The target was an archease domain-containing protein from Desulfatitalea.

Target sequence: MSETSQRYFRVFEHTADLGLEIFGADPQALFVNAGRALYEVLVPLEGQPPENRRRQRIEAQGEDWADLMVNWLRELLYLFNGDQQVVIAIDLESLAENALQATVTTTDFDPDQYRVEFEIKAVTYHQVIVAPYEDGWRARVIFDV

The starting binder was a helical miniprotein of 63 residues: VSEAEIRKELIRIASELLDEYRKRVGDYSIEMKEIFRDMYKELRKMSNEELIEFIEEMLKKLQ

The target's site combined an acidic stretch (E63, D64, D67), a helical face bearing N71, R74, E75 and Y78, and a strand and loop running from K121 through Y125. The binder met it with helices 1 and 2 and the loop between them. All structures and binding effects described here were computed, not measured in a laboratory.

The first mutant, R7→A/R37→S, made predicted binding much weaker. Binder R7, on helix 1, had formed a salt bridge with target E63, while R37, on helix 2, had paired with E75 and rested against Y78. The short replacements could supply neither charge nor reach, a plausible reason why the mutant could not be placed reliably.

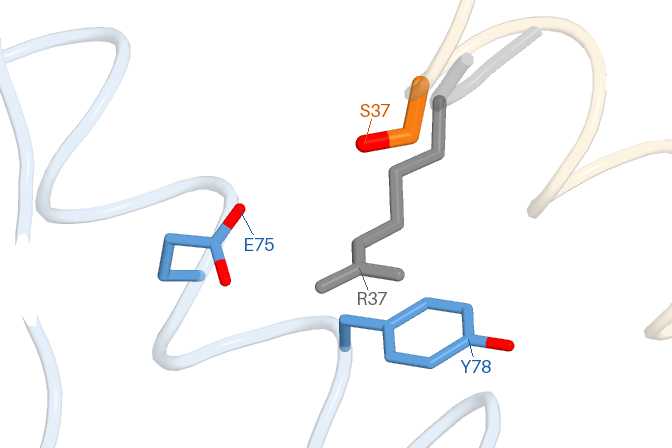
R37→S overlaid on the earlier pose near target E75 and Y78, with the old side chain gray, the new one orange and target residues blue. Throughout, dashed lines are the polar contacts of just the one model drawn; the discussion ignores those that don't recur across predictions.

The mutant R7→L/E34→A showed a loss of predicted affinity. Leucine could not keep the ionic bond to target E63, and alanine on helix 2 could not keep the hydrogen bond from binder E34 to target Y78. The pose was uncertain, and either mutation could have been responsible.

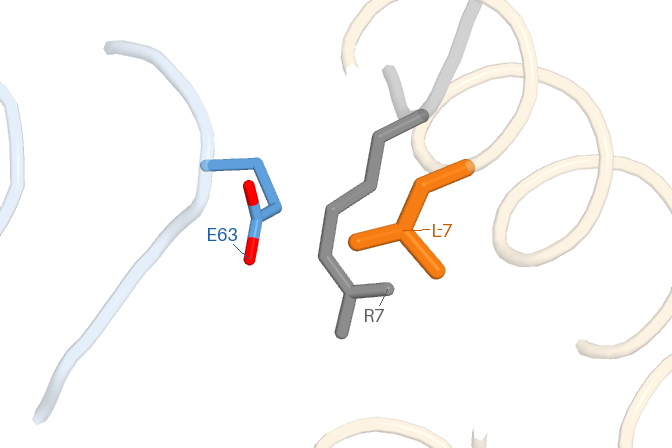
R7→L beside target E63.

R44→D appeared, in the model, to impair binding severely. This helix 2 arginine had hydrogen-bonded to target N71. No dependable pose emerged, but aspartate probably suffered from being both short and negative near the target's acidic E63 and D67.

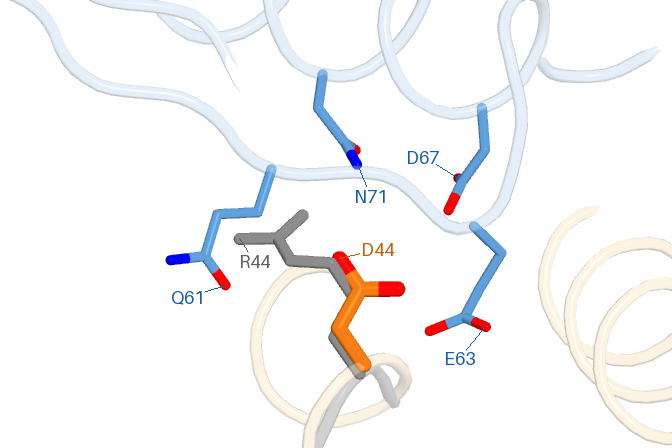
R44→D overlaid on the earlier pose, with target Q61, E63, D67 and N71.

Per the model, binding after R37→E moved upward, making this the best design so far. The binder's glutamate left target E75 and Y78 and lay against R74, whose positive charge may have suited it. Elsewhere, binder D19 settled against target Y125 and Y28 against A122, while R7 and R22 lost their salt bridges to E63 and D144, and R22 ended up near the like-charged R74. The gain seemed to reflect a broad rearrangement.

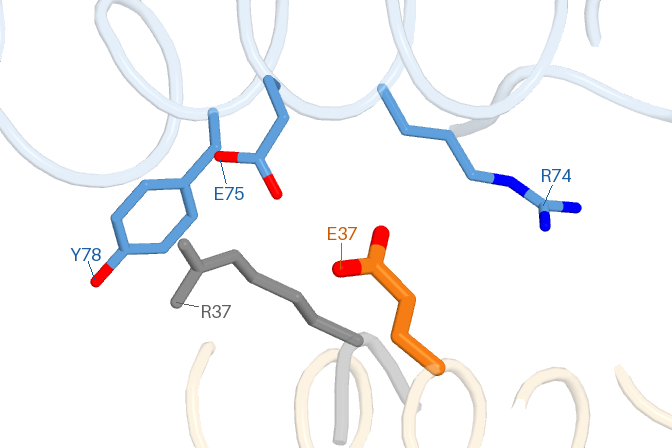
R37→E with target R74, E75 and Y78.

D19→T/K23→M/R44→S made computed binding far weaker. On helix 1, binder D19 had paired with target R74 and hydrogen-bonded to the Y125 backbone, and K23 had paired with D17. Binder R44 had by now engaged D67 and Y125. The mutant had no trustworthy pose, perhaps because all these charged anchors were neutralized together.

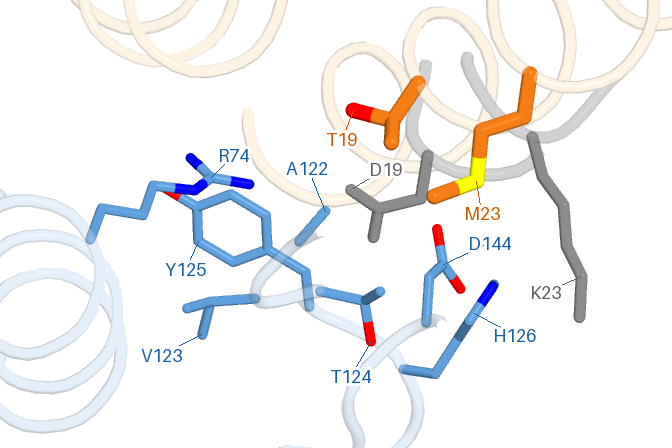
D19→T and K23→M overlaid on the earlier pose, with target R74, A122 through H126, and D144.

With S15→A/E34→K, predicted affinity fell. Alanine on helix 1 touched target Y125 just as serine had. Binder E34 had only grazed Y78, and the lysine found no lasting partner, while R44 lost its hydrogen bond to Y125. These modest changes did not clearly explain the loss.

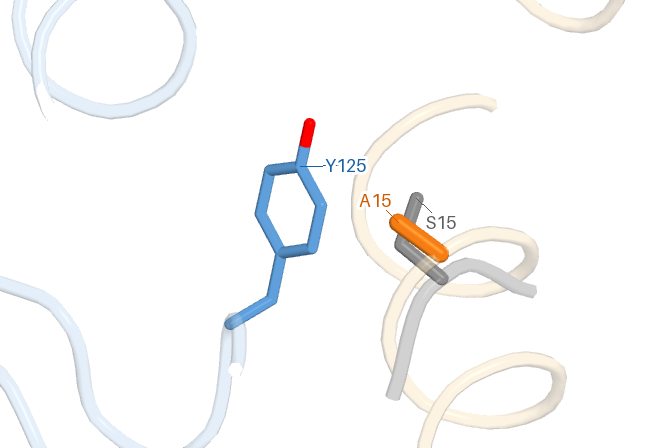
S15→A beside target Y125.

E37→R/Y40→F/L59→E appeared to impair modelled binding. Binder R37 recovered target E75 and Y78, and R7 regained E63. However, phenylalanine at position 40 on helix 2, lacking tyrosine's hydroxyl, lost the hydrogen bond to R74 and also the contact with Y125. Binder E16 and D19 no longer rested against Y125 either. Position 59, on helix 3, stayed off the interface. Poorer coverage of Y125 may have outweighed the recovered salt bridges.

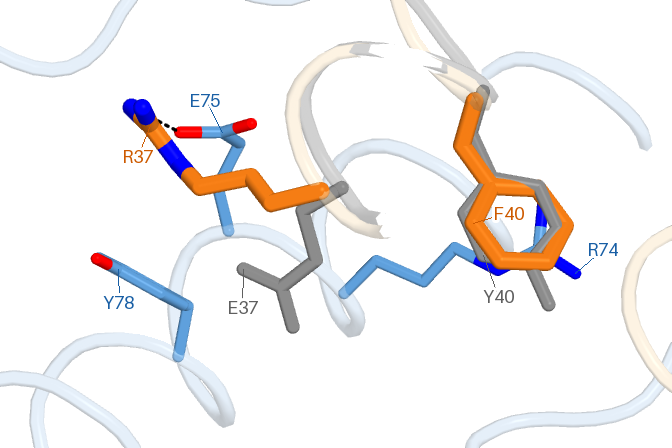
Y40→F and E37→R with target R74, E75 and Y78, the old binder overlaid on the new pose.

After R22→A/I30→A, computed binding dropped sharply. The mutations removed binder R22 on helix 1 from its seemingly awkward place near target R74, but also trimmed I30 on helix 2, which had leaned on Y78. Lost side-chain bulk may have cost more than any relief of repulsion, though the pose was too uncertain to tell.

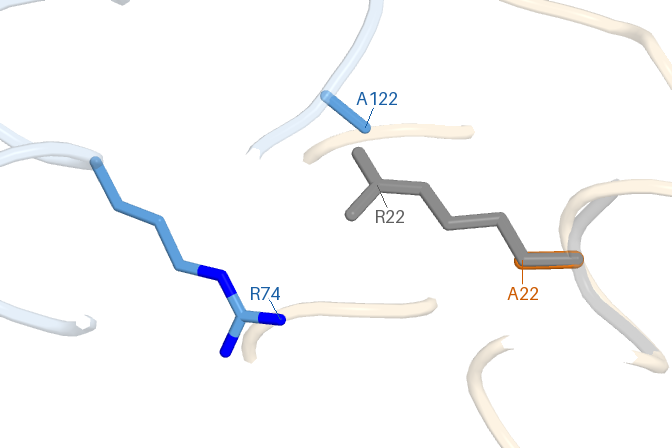
R22→A overlaid on the earlier pose, with target R74 and A122.

I11→F/S15→A made predicted binding stronger, and both mutations were carried forward. Binder I11, on helix 1, had made no persistent contact, whereas the larger phenylalanine reached target E63, D67 and Y125. A15 remained against Y125. Binder R7 regained its salt bridge to E63, R12 hydrogen-bonded to the V128 backbone and I30 met G82, although Y28 lost its hydrogen bond to D144. The ring plausibly filled unused space, but this mutant did not separate its effect from the alanine's.

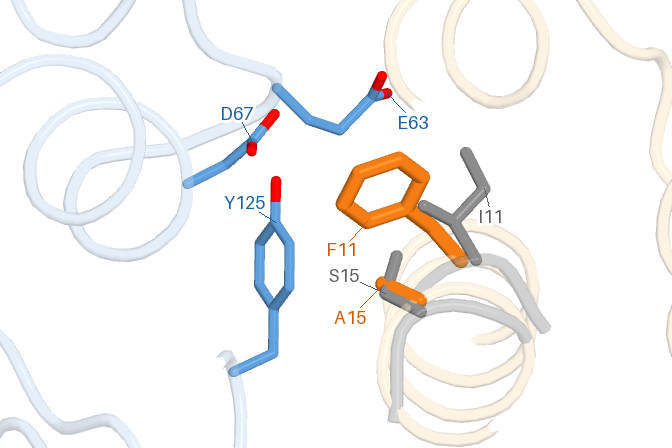
I11→F and S15→A with target E63, D67 and Y125.

The mutant R7→Y/D19→Q/K33→R showed a large loss of predicted affinity and could not be positioned with confidence. Binder K33, on helix 2, had merely brushed target N81 and K121, so suspicion fell on the other mutations. Neutral tyrosine and glutamine could not reproduce the salt bridges from binder R7 to E63 and from D19 to R74.

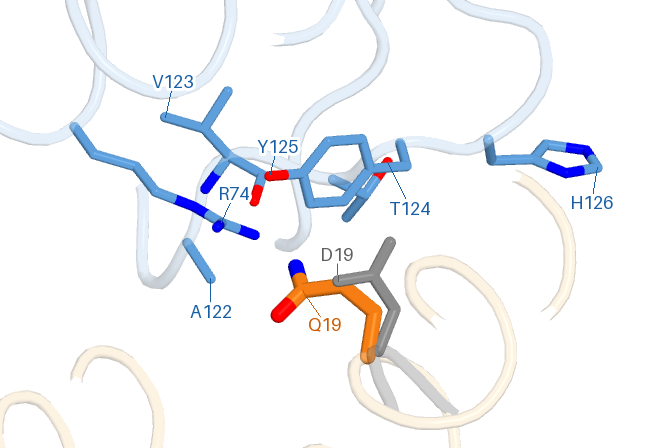
D19→Q overlaid on the earlier pose, with target R74 and A122 through H126.

K33→E/E37→R appeared to improve binding in the model, and this became the best design so far. Binder E33 lay against target Y78, and position 37 traded a salt bridge with R74 for one with E75. Binder E34 hydrogen-bonded to Y78 and K8 touched D64, while R12 let go of V128. Position 37 could thus pair with a target neighbor of either charge, and the better choice probably depended on the surrounding binder residues.

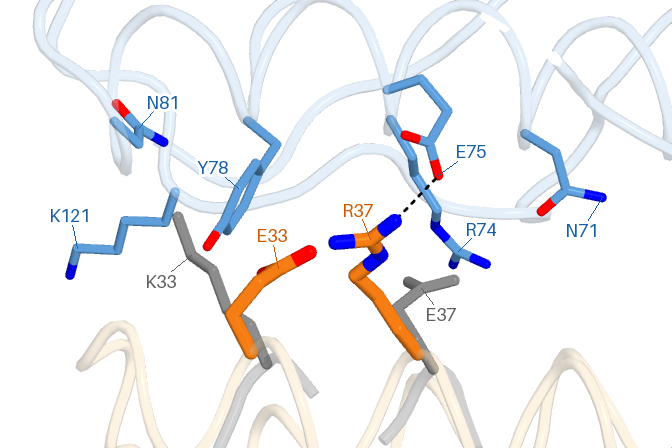
E37→R and K33→E with target N71, R74, E75, Y78, N81 and K121.

Per the model, binding after R12→Q/R22→L moved steeply downward. On helix 1, binder R12 had lain along target Y125, whereas glutamine hydrogen-bonded to its backbone. L22 made no stable contact. Binder E16 gained H126 and Q127, but the K23 salt bridge to target D144 and the Y40 hydrogen bond to R74 disappeared. Again, removing the like charge near R74 brought no net benefit, possibly because these arginines helped hold the helix in position.

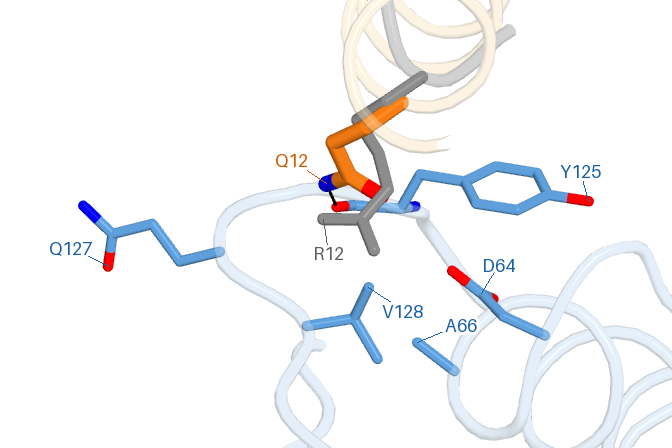
R12→Q with target D64, A66, Y125, Q127 and V128.

R12→F/E16→D/D19→P made predicted binding much weaker, leaving no reliable pose. Each of these helix 1 residues had touched target Y125. Proline could not replace the D19 salt bridge to R74 and, lacking a backbone amide hydrogen, may also have distorted the helix.

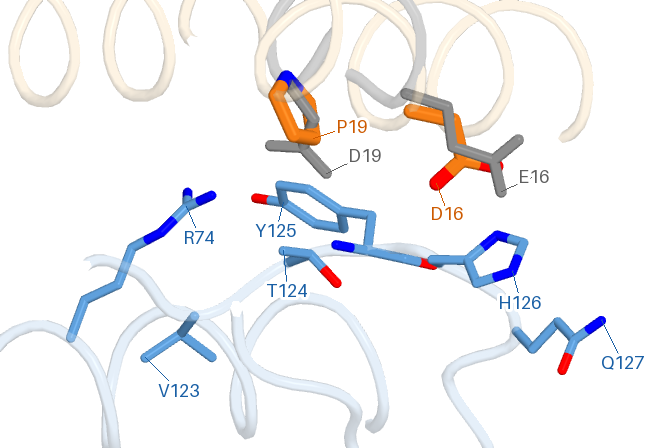
D19→P and E16→D overlaid on the earlier pose, with target R74 and V123 through Q127.

E9→A/I13→R/K41→A brought a gain in predicted affinity, and all three mutations were kept. Binder positions 9 and 13 on helix 1 and 41 on helix 2 had no consistent target contact just before or after the change. Binder R12 regained the V128 backbone, and E16 left Y125. The contacts did not account for the gain, which may have come indirectly through helix stability or surface charge.

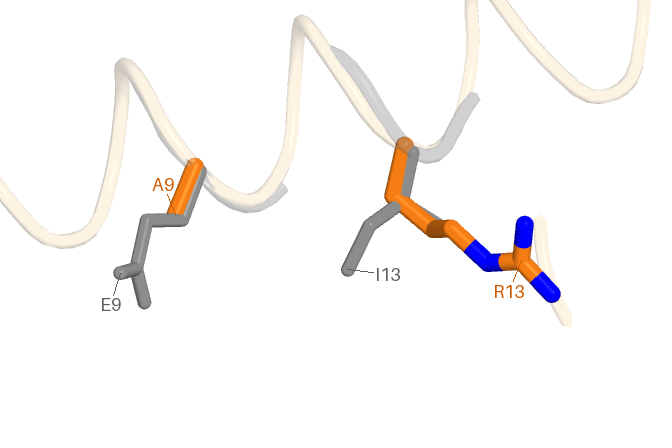
E9→A and I13→R, with no target residue close enough to be drawn.

F11→R appeared to impair computed binding greatly. The binder's arginine formed a salt bridge with target E63 but gave up the ring's contacts with D67 and Y125. Binder K8 switched its ionic partner from E97 to D64, and E16 returned to Y125. This single mutation suggested that, even beside acidic residues, a broad aromatic surface mattered more here than a complementary charge.

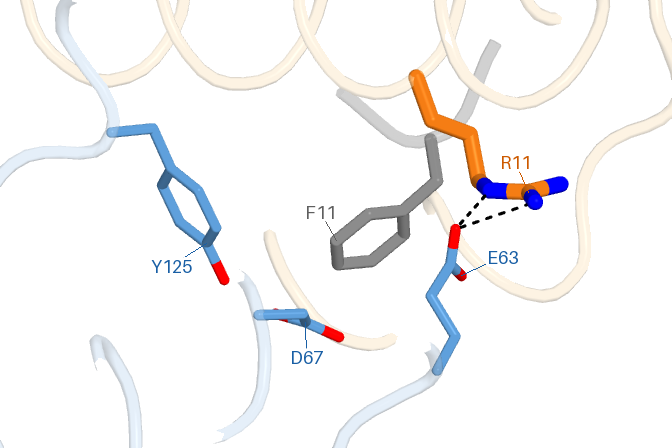
F11→R with target E63, D67 and Y125.

Modelled binding after F11→L/Y28→H fell a long way. Leucine reached only target E63, and histidine in the binder's loop kept K121 but lost A122. Binder R7 and K8 also lost their salt bridges to E63 and E97. The smaller side chains probably left gaps. Like isoleucine and arginine at position 11, leucine failed to span the distance to Y125.

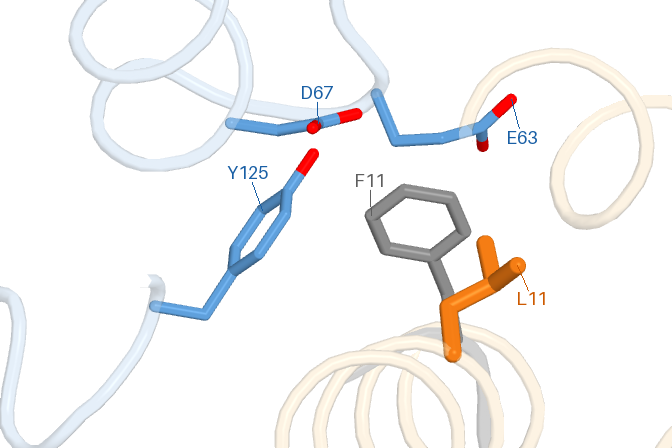
F11→L with target E63, D67 and Y125.

K8→R/D19→T/R44→K made predicted binding far weaker, with no credible pose. Binder K8, on helix 1, had touched target D64 and paired with E97. R44 had stretched along Q61, G62 and E63 while bonding to D67 and N71. Both swaps kept their charge, but lysine lacks arginine's flat, versatile hydrogen-bonding group. Threonine also removed the D19 charge facing R74, so the cause remained ambiguous.

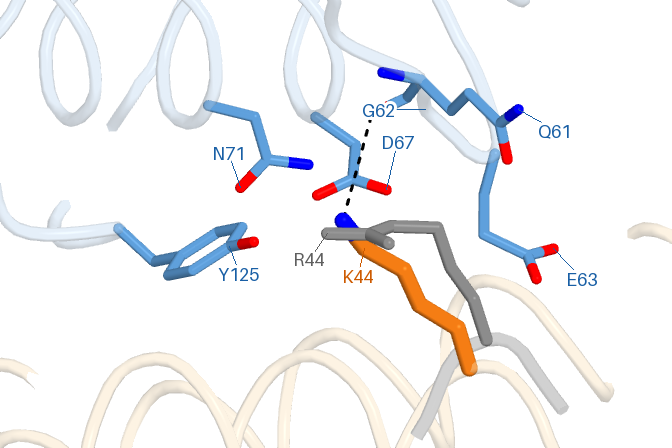
R44→K with target Q61, G62, E63, D67, N71 and Y125.

The best design overall carried E9→A/I11→F/I13→R/S15→A/K33→E/K41→A, with position 37 back at its original arginine. It had a confidently modelled interface and far better predicted binding than the start.

Final sequence: VSEAEIRKALFRRAAELLDEYRKRVGDYSIEMEEIFRDMYAELRKMSNEELIEFIEEMLKKLQ

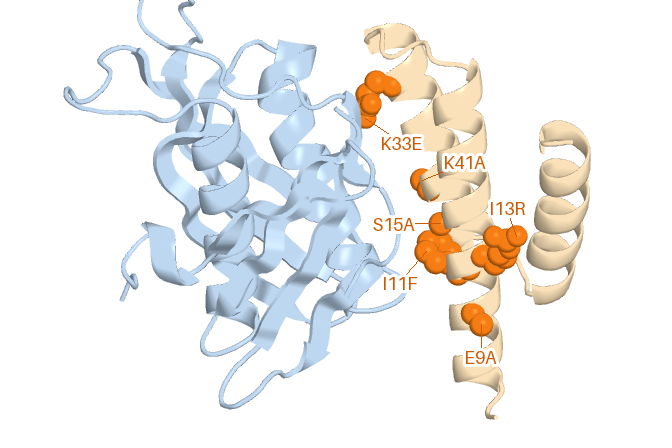
The final complex, with the target pale blue, the binder pale orange and side chains that differ from the start as orange spheres.

The predictions favored a binder that surrounded target Y125, with an aromatic ring at position 11, a small residue at 15, arginine at 12 and tyrosine at 40, whose hydroxyl could also bond to R74. They favored positive side chains toward the target's acidic residues: R7 for E63, K8 for E97, K23 for D17 and D144, R37 for E75, and R44 for D67 and neighboring N71. Binder D19 supplied the negative partner for R74 and held the Y125 backbone. Binder I30, E33 and E34 gathered around Y78, while Y28 covered K121 and A122.

The clearest things to avoid, supported by single mutations, were arginine at position 11 and aspartate at 44. Every mutant that replaced R7, D19 or R22 also lost predicted affinity, though always alongside other changes. Position 37 accepted either charge depending on context, and an added salt bridge did not make up for lost aromatic contact with Y125.